The target was a nuclear transport factor 2 family protein from Gammaproteobacteria.

Target sequence: MSQNAGTHDLQAVQAILMQYFDGLHRADTQKLSSIFDPHARLYAPGVRRSKKQWLELVANRPVPEALGHPFAYQVLSIELCGEQAMAKVSCPLLGRQFIDYLGLLKEDGDWRIVSKLYADNPFTPLNKTEEKPCHT

Starting nanobody, numbered sequentially along the chain: QVKLQESGGGLVQPGESLTLSCAVSVRDFSDVLVGWYRQAPGKQREMVASILDPRGIYYLDSVKGRFTVSRDNTKNTVKLQMNSLKPEDTAIYYCNAAPLEGGDIQSYWGQGTQVTVSS

Modelled complex:
């Protein structure tokens, strides 16, 4: 069978990202655990965090949906190459403006997040023509 | 290292008022989401009011118009003014603060303050 695996894989990665946003918005640690690799690592400036440590933070903080916060998460880009992907997403969360770079792998037919590189990037939502770039 | 101290609870009659206060020892307090939660015996903890200055104010439907949350960024405090109190408002009231620390949102809870509205 000759199929365009890239199209199916892109849809699978996009579905993971929608589950990620829903998991953050509802603080659904079970859903978040299911889309993260068991050995996933999370990196913020000055901090290295295990999947377990991160899910404990999520479980013990206010729930955005319960607070009436808007569902305003966005996929900014997805780069897909074979069995690897990098997604850049915007997560306005509990008053912060996270930009996440999510590394994903396909293993045994399943896509999982294996790394999260993130920082609060206080970008003003009042000016859409003036963006604070993430530099190269 | 972040500490929250609630005060202002007590025993009151129906229709009376109380003001709860939460002192929050955190850097950059003005950027911190703060909320009041309550837990009555046998019930789950529920959000009562939250404030993320000044447009992020949310209330539980049953307290809208009776309760007002406010913050004083110079004193690092959040207050909950509770008017027209009813017996169903009886609960332990907890303060929560969610500062950015270590690159992610943390969550700190106070010890709680008892509010009892006599029936």
């Amino acid at each position: 069978m000759s199929q365009n695996a890239g199209t199916h894989d892109l849809q699978a990665v996009q579905a993971i990202l929608m589950q990620y946003f829903d998991g953050l918005h509802r603080a659904d640690t079970q859903k978040l655990s299911s889309i993260f690799d068991p050995h996933a690592r999370l990196y913020a400036p000055g901090v290295r965090r295990s999947k377990k440590q991160w899910l404990e933070l999520v479980a013990n903080r206010p729930v955005p949906e319960a607070l009436g916060h808007p569902f305003a998460y966005q996929v900014l880009s997805i780069e897909l190459c074979g069995e690897q992907a990098m997604a850049k997403v915007s997560c306005p969360l509990l008053g912060r403006q996270f930009i996440d770079y999510l590394g994903l792998l396909k293993e045994d037919g399943d896509w999982r997040i294996v790394s999260k590189l993130y920082a609060d990037n206080p970008f003003t939502p009042l000016n859409k023509t003036e963006e604070k770039p993430c530099h190269t | 290292q972040v500490k929250l101290q609630e005060s202002g609870g007590g025993l009151v009659q129906p229709g009376e008022s109380l003001t709860l206060s939460c002192a929050v020892s955190v850097r950059d307090f003005s950027d911190v989401l703060v909320g009041w939660y309550r837990q009555a015996p046998g019930k789950q903890r529920e959000m009562v009011a939250s404030i993320l200055d000044p447009r992020g104010i949310y209330y539980l439907d049953s307290v809208k118009g009776r309760f007002t949350v406010s913050r004083d960024n110079t004193k690092n405090t959040v207050k909950l003014q509770m008017n027209s109190l009813k017996p169903e408002d009886t609960a332990i009231y907890y303060c929560n603060a969610a500062p950015l620390e270590g690159g992610d949102i943390q969550s700190y809870w106070g010890q709680g303050t008892q509010v009892t509205v006599s029936s």

All structures and binding outcomes here were computational predictions, and none was measured.

The first candidate changed the binder's aspartate 104 to glutamate and isoleucine 105 to asparagine, a large predicted loss for binding. In the parent's CDR3, Asp104 hydrogen-bonded to target Trp54 and Tyr118 and formed a salt bridge with Arg61, while Ile105 nestled against target Arg61, Leu93, Leu94, Arg96 and Phe98. The pose shifted, leaving both replacements near only target Asn60. The longer acid and the polar amide may each have fitted poorly.

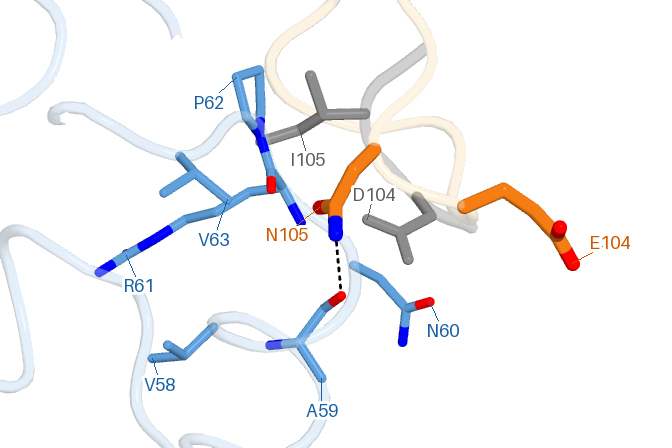
Aspartate 104 to glutamate and isoleucine 105 to asparagine near target Asn60 and Arg61 (blue), with old side chains (gray) overlaid on the new pose and new ones in orange. Dashes in these pictures mark polar contacts in a single prediction; some don't hold up in repeat predictions, and the text doesn't count them.

With leucine 100 to glycine and glutamine 106 to lysine in CDR3, binding was expected to be much weaker than the parent's. Leu100 had rested on target Arg96, Phe98 and Asp120, whereas Gln106 only grazed Arg49 and Leu57. No reliable pose emerged. Losing the leucine's packing was a plausible cause, though the added positive charge could have contributed.

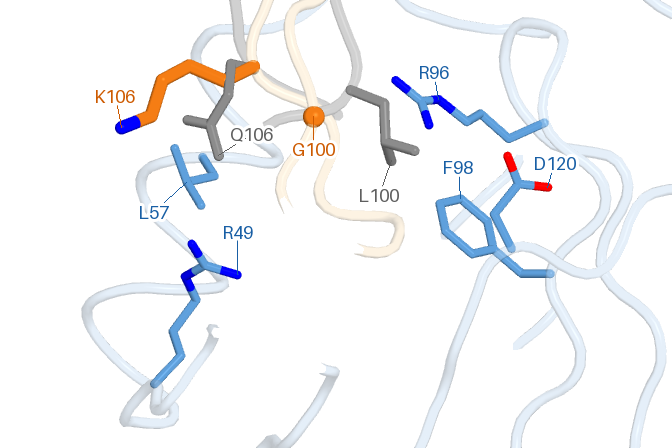
Leucine 100 to glycine and glutamine 106 to lysine, with target Arg49, Leu57, Arg96, Phe98 and Asp120.

The candidate carrying tyrosine 58 to histidine and aspartate 104 to valine was modelled to associate far less readily than the parent. The complex could not be placed with confidence. Tyr58 in CDR2 had lain along target Leu67, Gly68 and His69. Valine could supply neither the hydrogen bonds nor the salt bridge of Asp104, making it the likelier culprit.

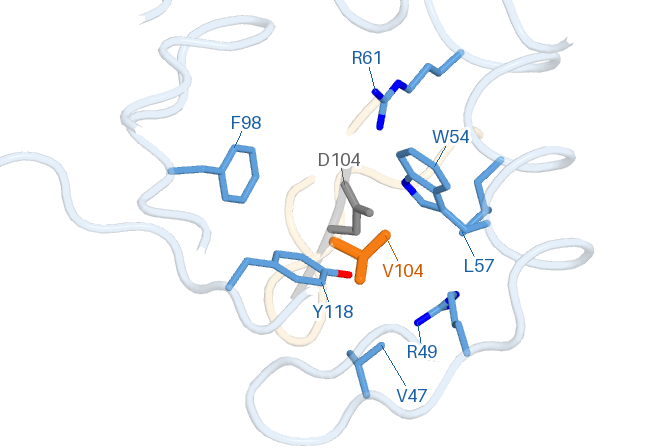
Aspartate 104 to valine, with target Trp54, Leu57, Arg61 and Tyr118.

For alanine 98 to methionine, the binding outlook was strongly negative. Ala98 in CDR3 had sat against target Pro62, and this change alone left the model without a convincing pose. There was probably too little room for a long side chain.

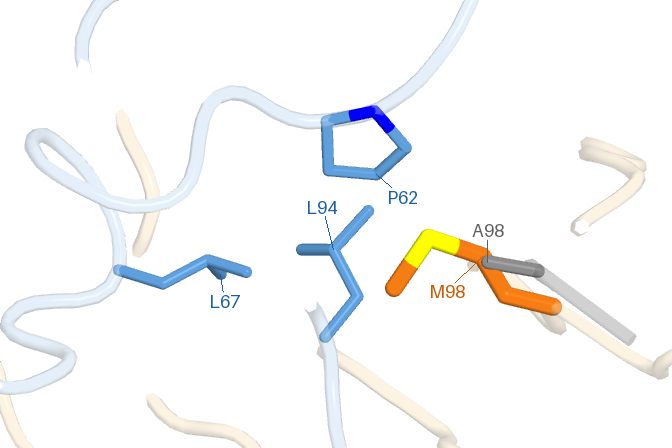
Alanine 98 to methionine, with target Pro62, Leu67 and Leu94.

The tyrosine 58 to phenylalanine candidate performed on par with the parent in the predictions. The ring still lay against target Leu67 and Gly68, but lost the His69 contact and the hydrogen bond to the Gly68 backbone. The hydroxyl therefore seemed dispensable. The starting design remained the parent.

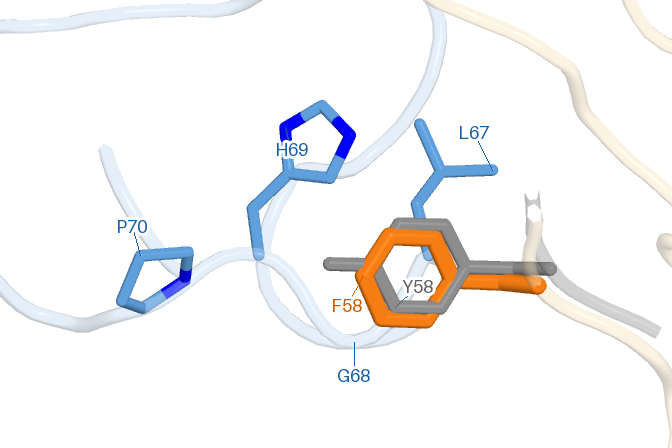
Tyrosine 58 to phenylalanine, with target Leu67, Gly68 and His69.

Changing glycine 56 to threonine and tyrosine 58 to glutamine was a predicted gain for binding. In CDR2, Thr56 brushed target His69, where glycine had made no steady contact, and Gln58 kept only the packing against target Leu67. These sparse contacts did not explain the gain, but they suggested that position 58 needed no aromatic ring. Both changes entered the parent.

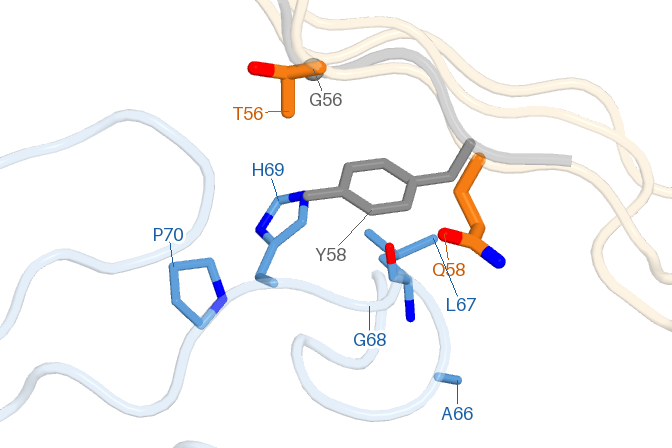
Glycine 56 to threonine and tyrosine 58 to glutamine, with target Leu67, Gly68 and His69.

For isoleucine 105 to methionine, expected binding fell far below the parent's. Methionine kept target Leu94, Arg96 and Phe98 but lost Arg61 and Leu93. The binder's Asp104 gave up its Trp54 hydrogen bond and switched its salt bridge from target Arg61 to Arg49, which lost its bond to the binder's Gly102 backbone. Isoleucine's branched shape apparently held the loop in place in a way that hydrophobicity alone could not.

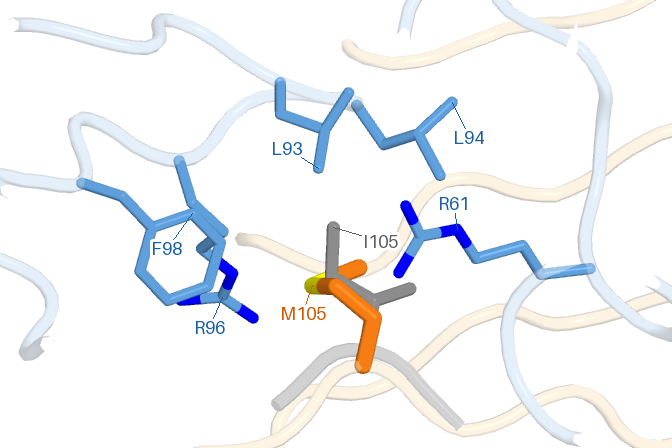
Isoleucine 105 to methionine, with target Arg61, Leu93, Leu94, Arg96 and Phe98.

The glycine 102 to phenylalanine candidate was predicted to associate more readily than the parent. This CDR3 position kept its backbone hydrogen bond to target Arg49, and the ring added no steady contact. Replacing a flexible glycine may have stiffened the loop, though the contacts could not confirm that. Phe102 was carried forward.

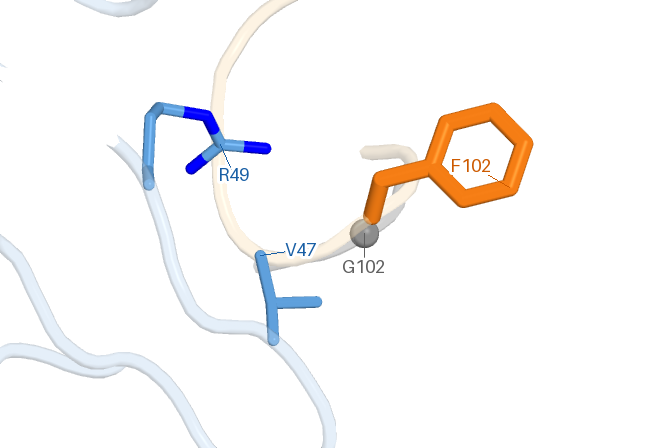
Glycine 102 to phenylalanine, with target Val47 and Arg49.

With valine 32 to isoleucine and leucine 100 to isoleucine, the binding outlook was negative. Ile32 in CDR1 skimmed target Arg96, as valine had. Ile100 retained target Arg96 and Phe98 but no longer reached Asp120, and the binder's Asp31 lost its backbone hydrogen bond to Arg96. Branching closer to the backbone may have suited position 100 less well, although neither change was tried alone.

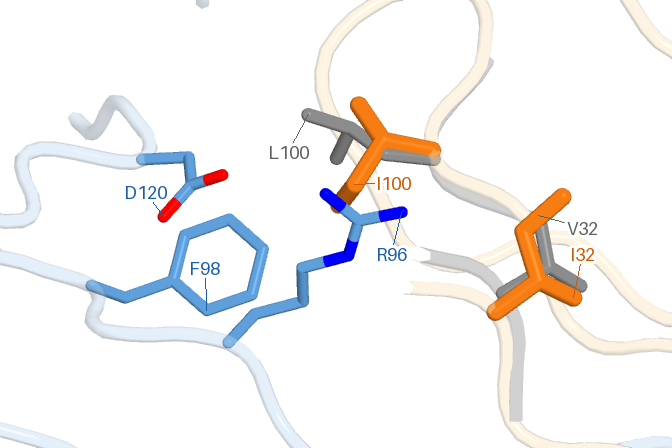
Valine 32 to isoleucine and leucine 100 to isoleucine, with target Arg96, Phe98 and Asp120.

The candidate with glycine 103 to leucine and serine 107 to isoleucine performed far worse than the parent in the model. No dependable pose was found. In CDR3, Gly103 had lain close to target Ala44, Val47, Arg49, Phe98 and Tyr118, where leucine probably would not fit. Ser107 had touched target Arg61 and hydrogen-bonded to the Asn60 backbone, a bond that isoleucine's side chain could not make. Either change might have been enough.

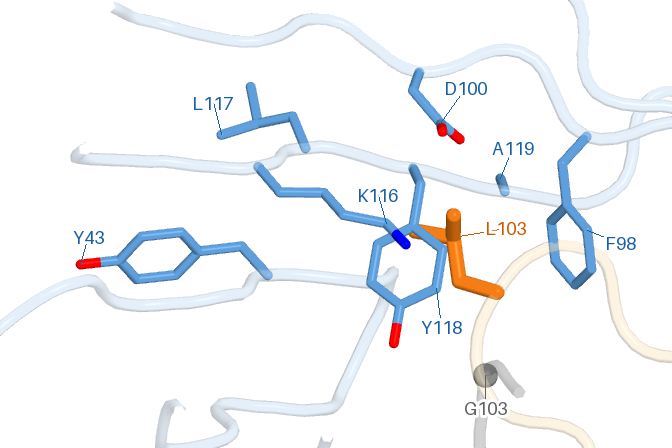
Glycine 103 to leucine, overlaid on the parent's pose, with target Tyr43, Phe98, Leu117 and Tyr118.

Valine 32 to alanine was computed to be neutral for binding. Like valine, alanine made only glancing contact with target Arg96, which suggested a marginal role for this side chain. The binder's Ser107 and Trp109 gained hydrogen bonds to target Asn60 without evident benefit, and the parent kept Val32.

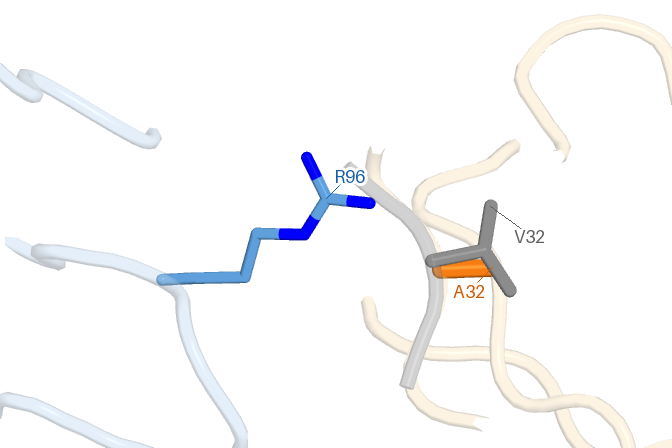
Valine 32 to alanine, with target Arg96.

For aspartate 31 to leucine and leucine 52 to asparagine, binding was expected to be weaker than the parent's. Leu31 in CDR1 preserved the backbone hydrogen bond to target Arg96 but removed a negative charge near it. In CDR2, Asn52 retained little of leucine's packing against target Gly95. Both offered plausible reasons for the decline.

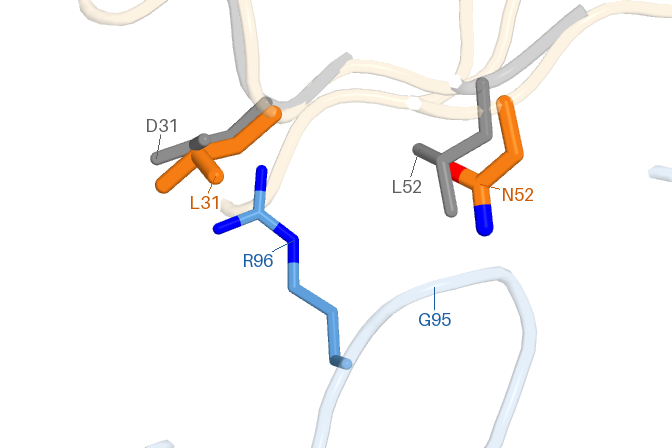
Aspartate 31 to leucine and leucine 52 to asparagine, with target Gly95 and Arg96.

The candidate carrying aspartate 31 to glutamate and glutamine 58 to serine was modelled to associate more readily than the parent. Glu31 kept both the charge and the backbone hydrogen bond to target Arg96. Ser58 traded packing against target Leu67 for a hydrogen bond to its backbone. That bond may have helped, but the credit could not be divided. Both changes were kept.

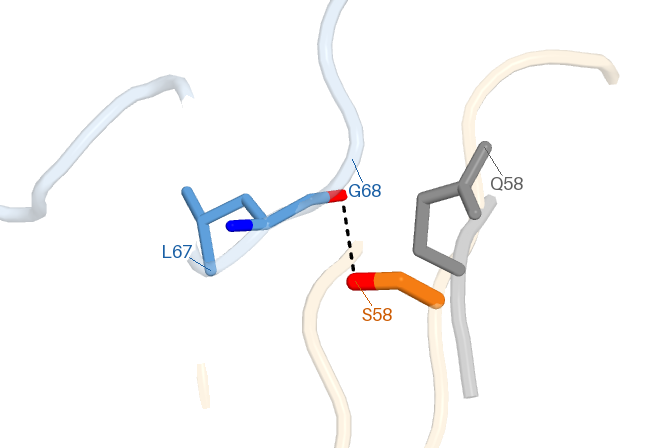
Glutamine 58 to serine, with target Leu67 and Gly68.

For alanine 98 to glycine and leucine 100 to lysine, the binding outlook was strongly negative. The model settled on no trustworthy pose. Glycine removed the methyl group that had met target Pro62, while lysine put a positive charge beside target Arg96 in place of a hydrophobic side chain. The nearby target Asp120 apparently did not compensate.

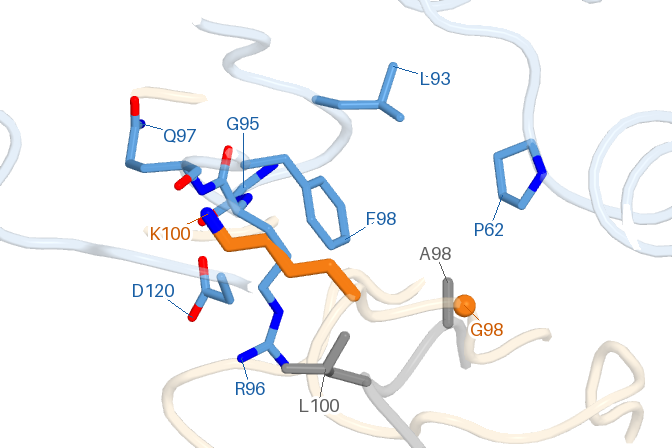
Alanine 98 to glycine and leucine 100 to lysine, overlaid on the parent's pose, with target Pro62, Arg96, Phe98 and Asp120.

The candidate with threonine 56 to asparagine and phenylalanine 102 to glycine performed worse than the parent in the predictions. Asn56 lost the faint contact with target His69, while Gly102 kept the backbone hydrogen bond to target Arg49. The decline agreed with the earlier gain from Phe102 alone, though Asn56 may have shared the blame.

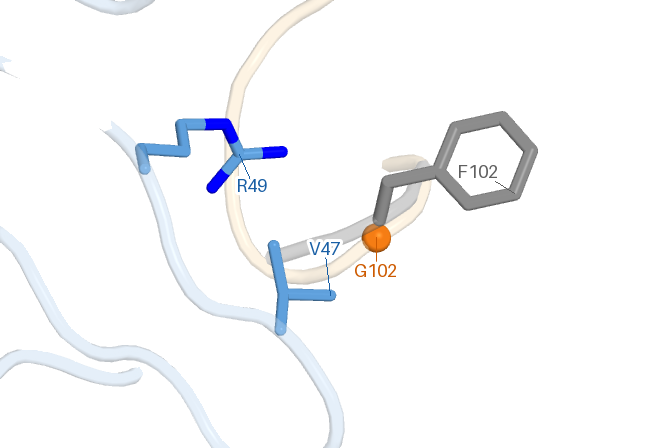
Phenylalanine 102 to glycine, with target Val47 and Arg49.

The best design combined aspartate 31 to glutamate, glycine 56 to threonine, tyrosine 58 to serine and glycine 102 to phenylalanine. It had a confidently modelled interface and was predicted to bind far better than the starting nanobody.

Final sequence: QVKLQESGGGLVQPGESLTLSCAVSVRDFSEVLVGWYRQAPGKQREMVASILDPRTISYLDSVKGRFTVSRDNTKNTVKLQMNSLKPEDTAIYYCNAAPLEFGDIQSYWGQGTQVTVSS

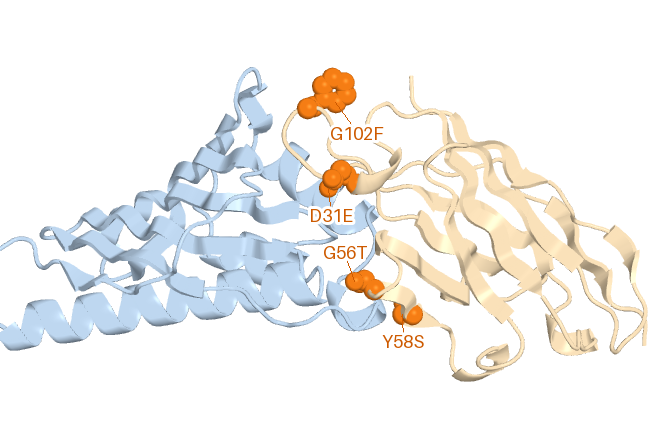
The final complex, with the target in pale blue, the binder in pale orange and side chains that differ from the start as orange spheres.

Overall, the predictions favored preserving the binder's CDR3 core. That meant a small Ala98 against target Pro62, a hydrophobic Leu100 on Arg96 and Phe98, and a branched Ile105 between Arg61 and the Leu93 to Phe98 stretch. It also meant a short, acidic Asp104 for target Trp54, Tyr118 and Arg61, with Gly103 and Ser107 left in place. The evidence was clearest at positions 98 and 105, where methionine alone was very costly; the others were changed only in pairs.

Around that core, the predictions favored phenylalanine over glycine at binder position 102. More tentatively, they favored an acid at 31 near target Arg96, leucine at 52 against Gly95, threonine at 56, and a small hydrogen-bonding serine at 58 for the Leu67 backbone. They argued against adding bulk at 98 or 103, shrinking or charging 100, and replacing 104 or 105 even with close chemical relatives.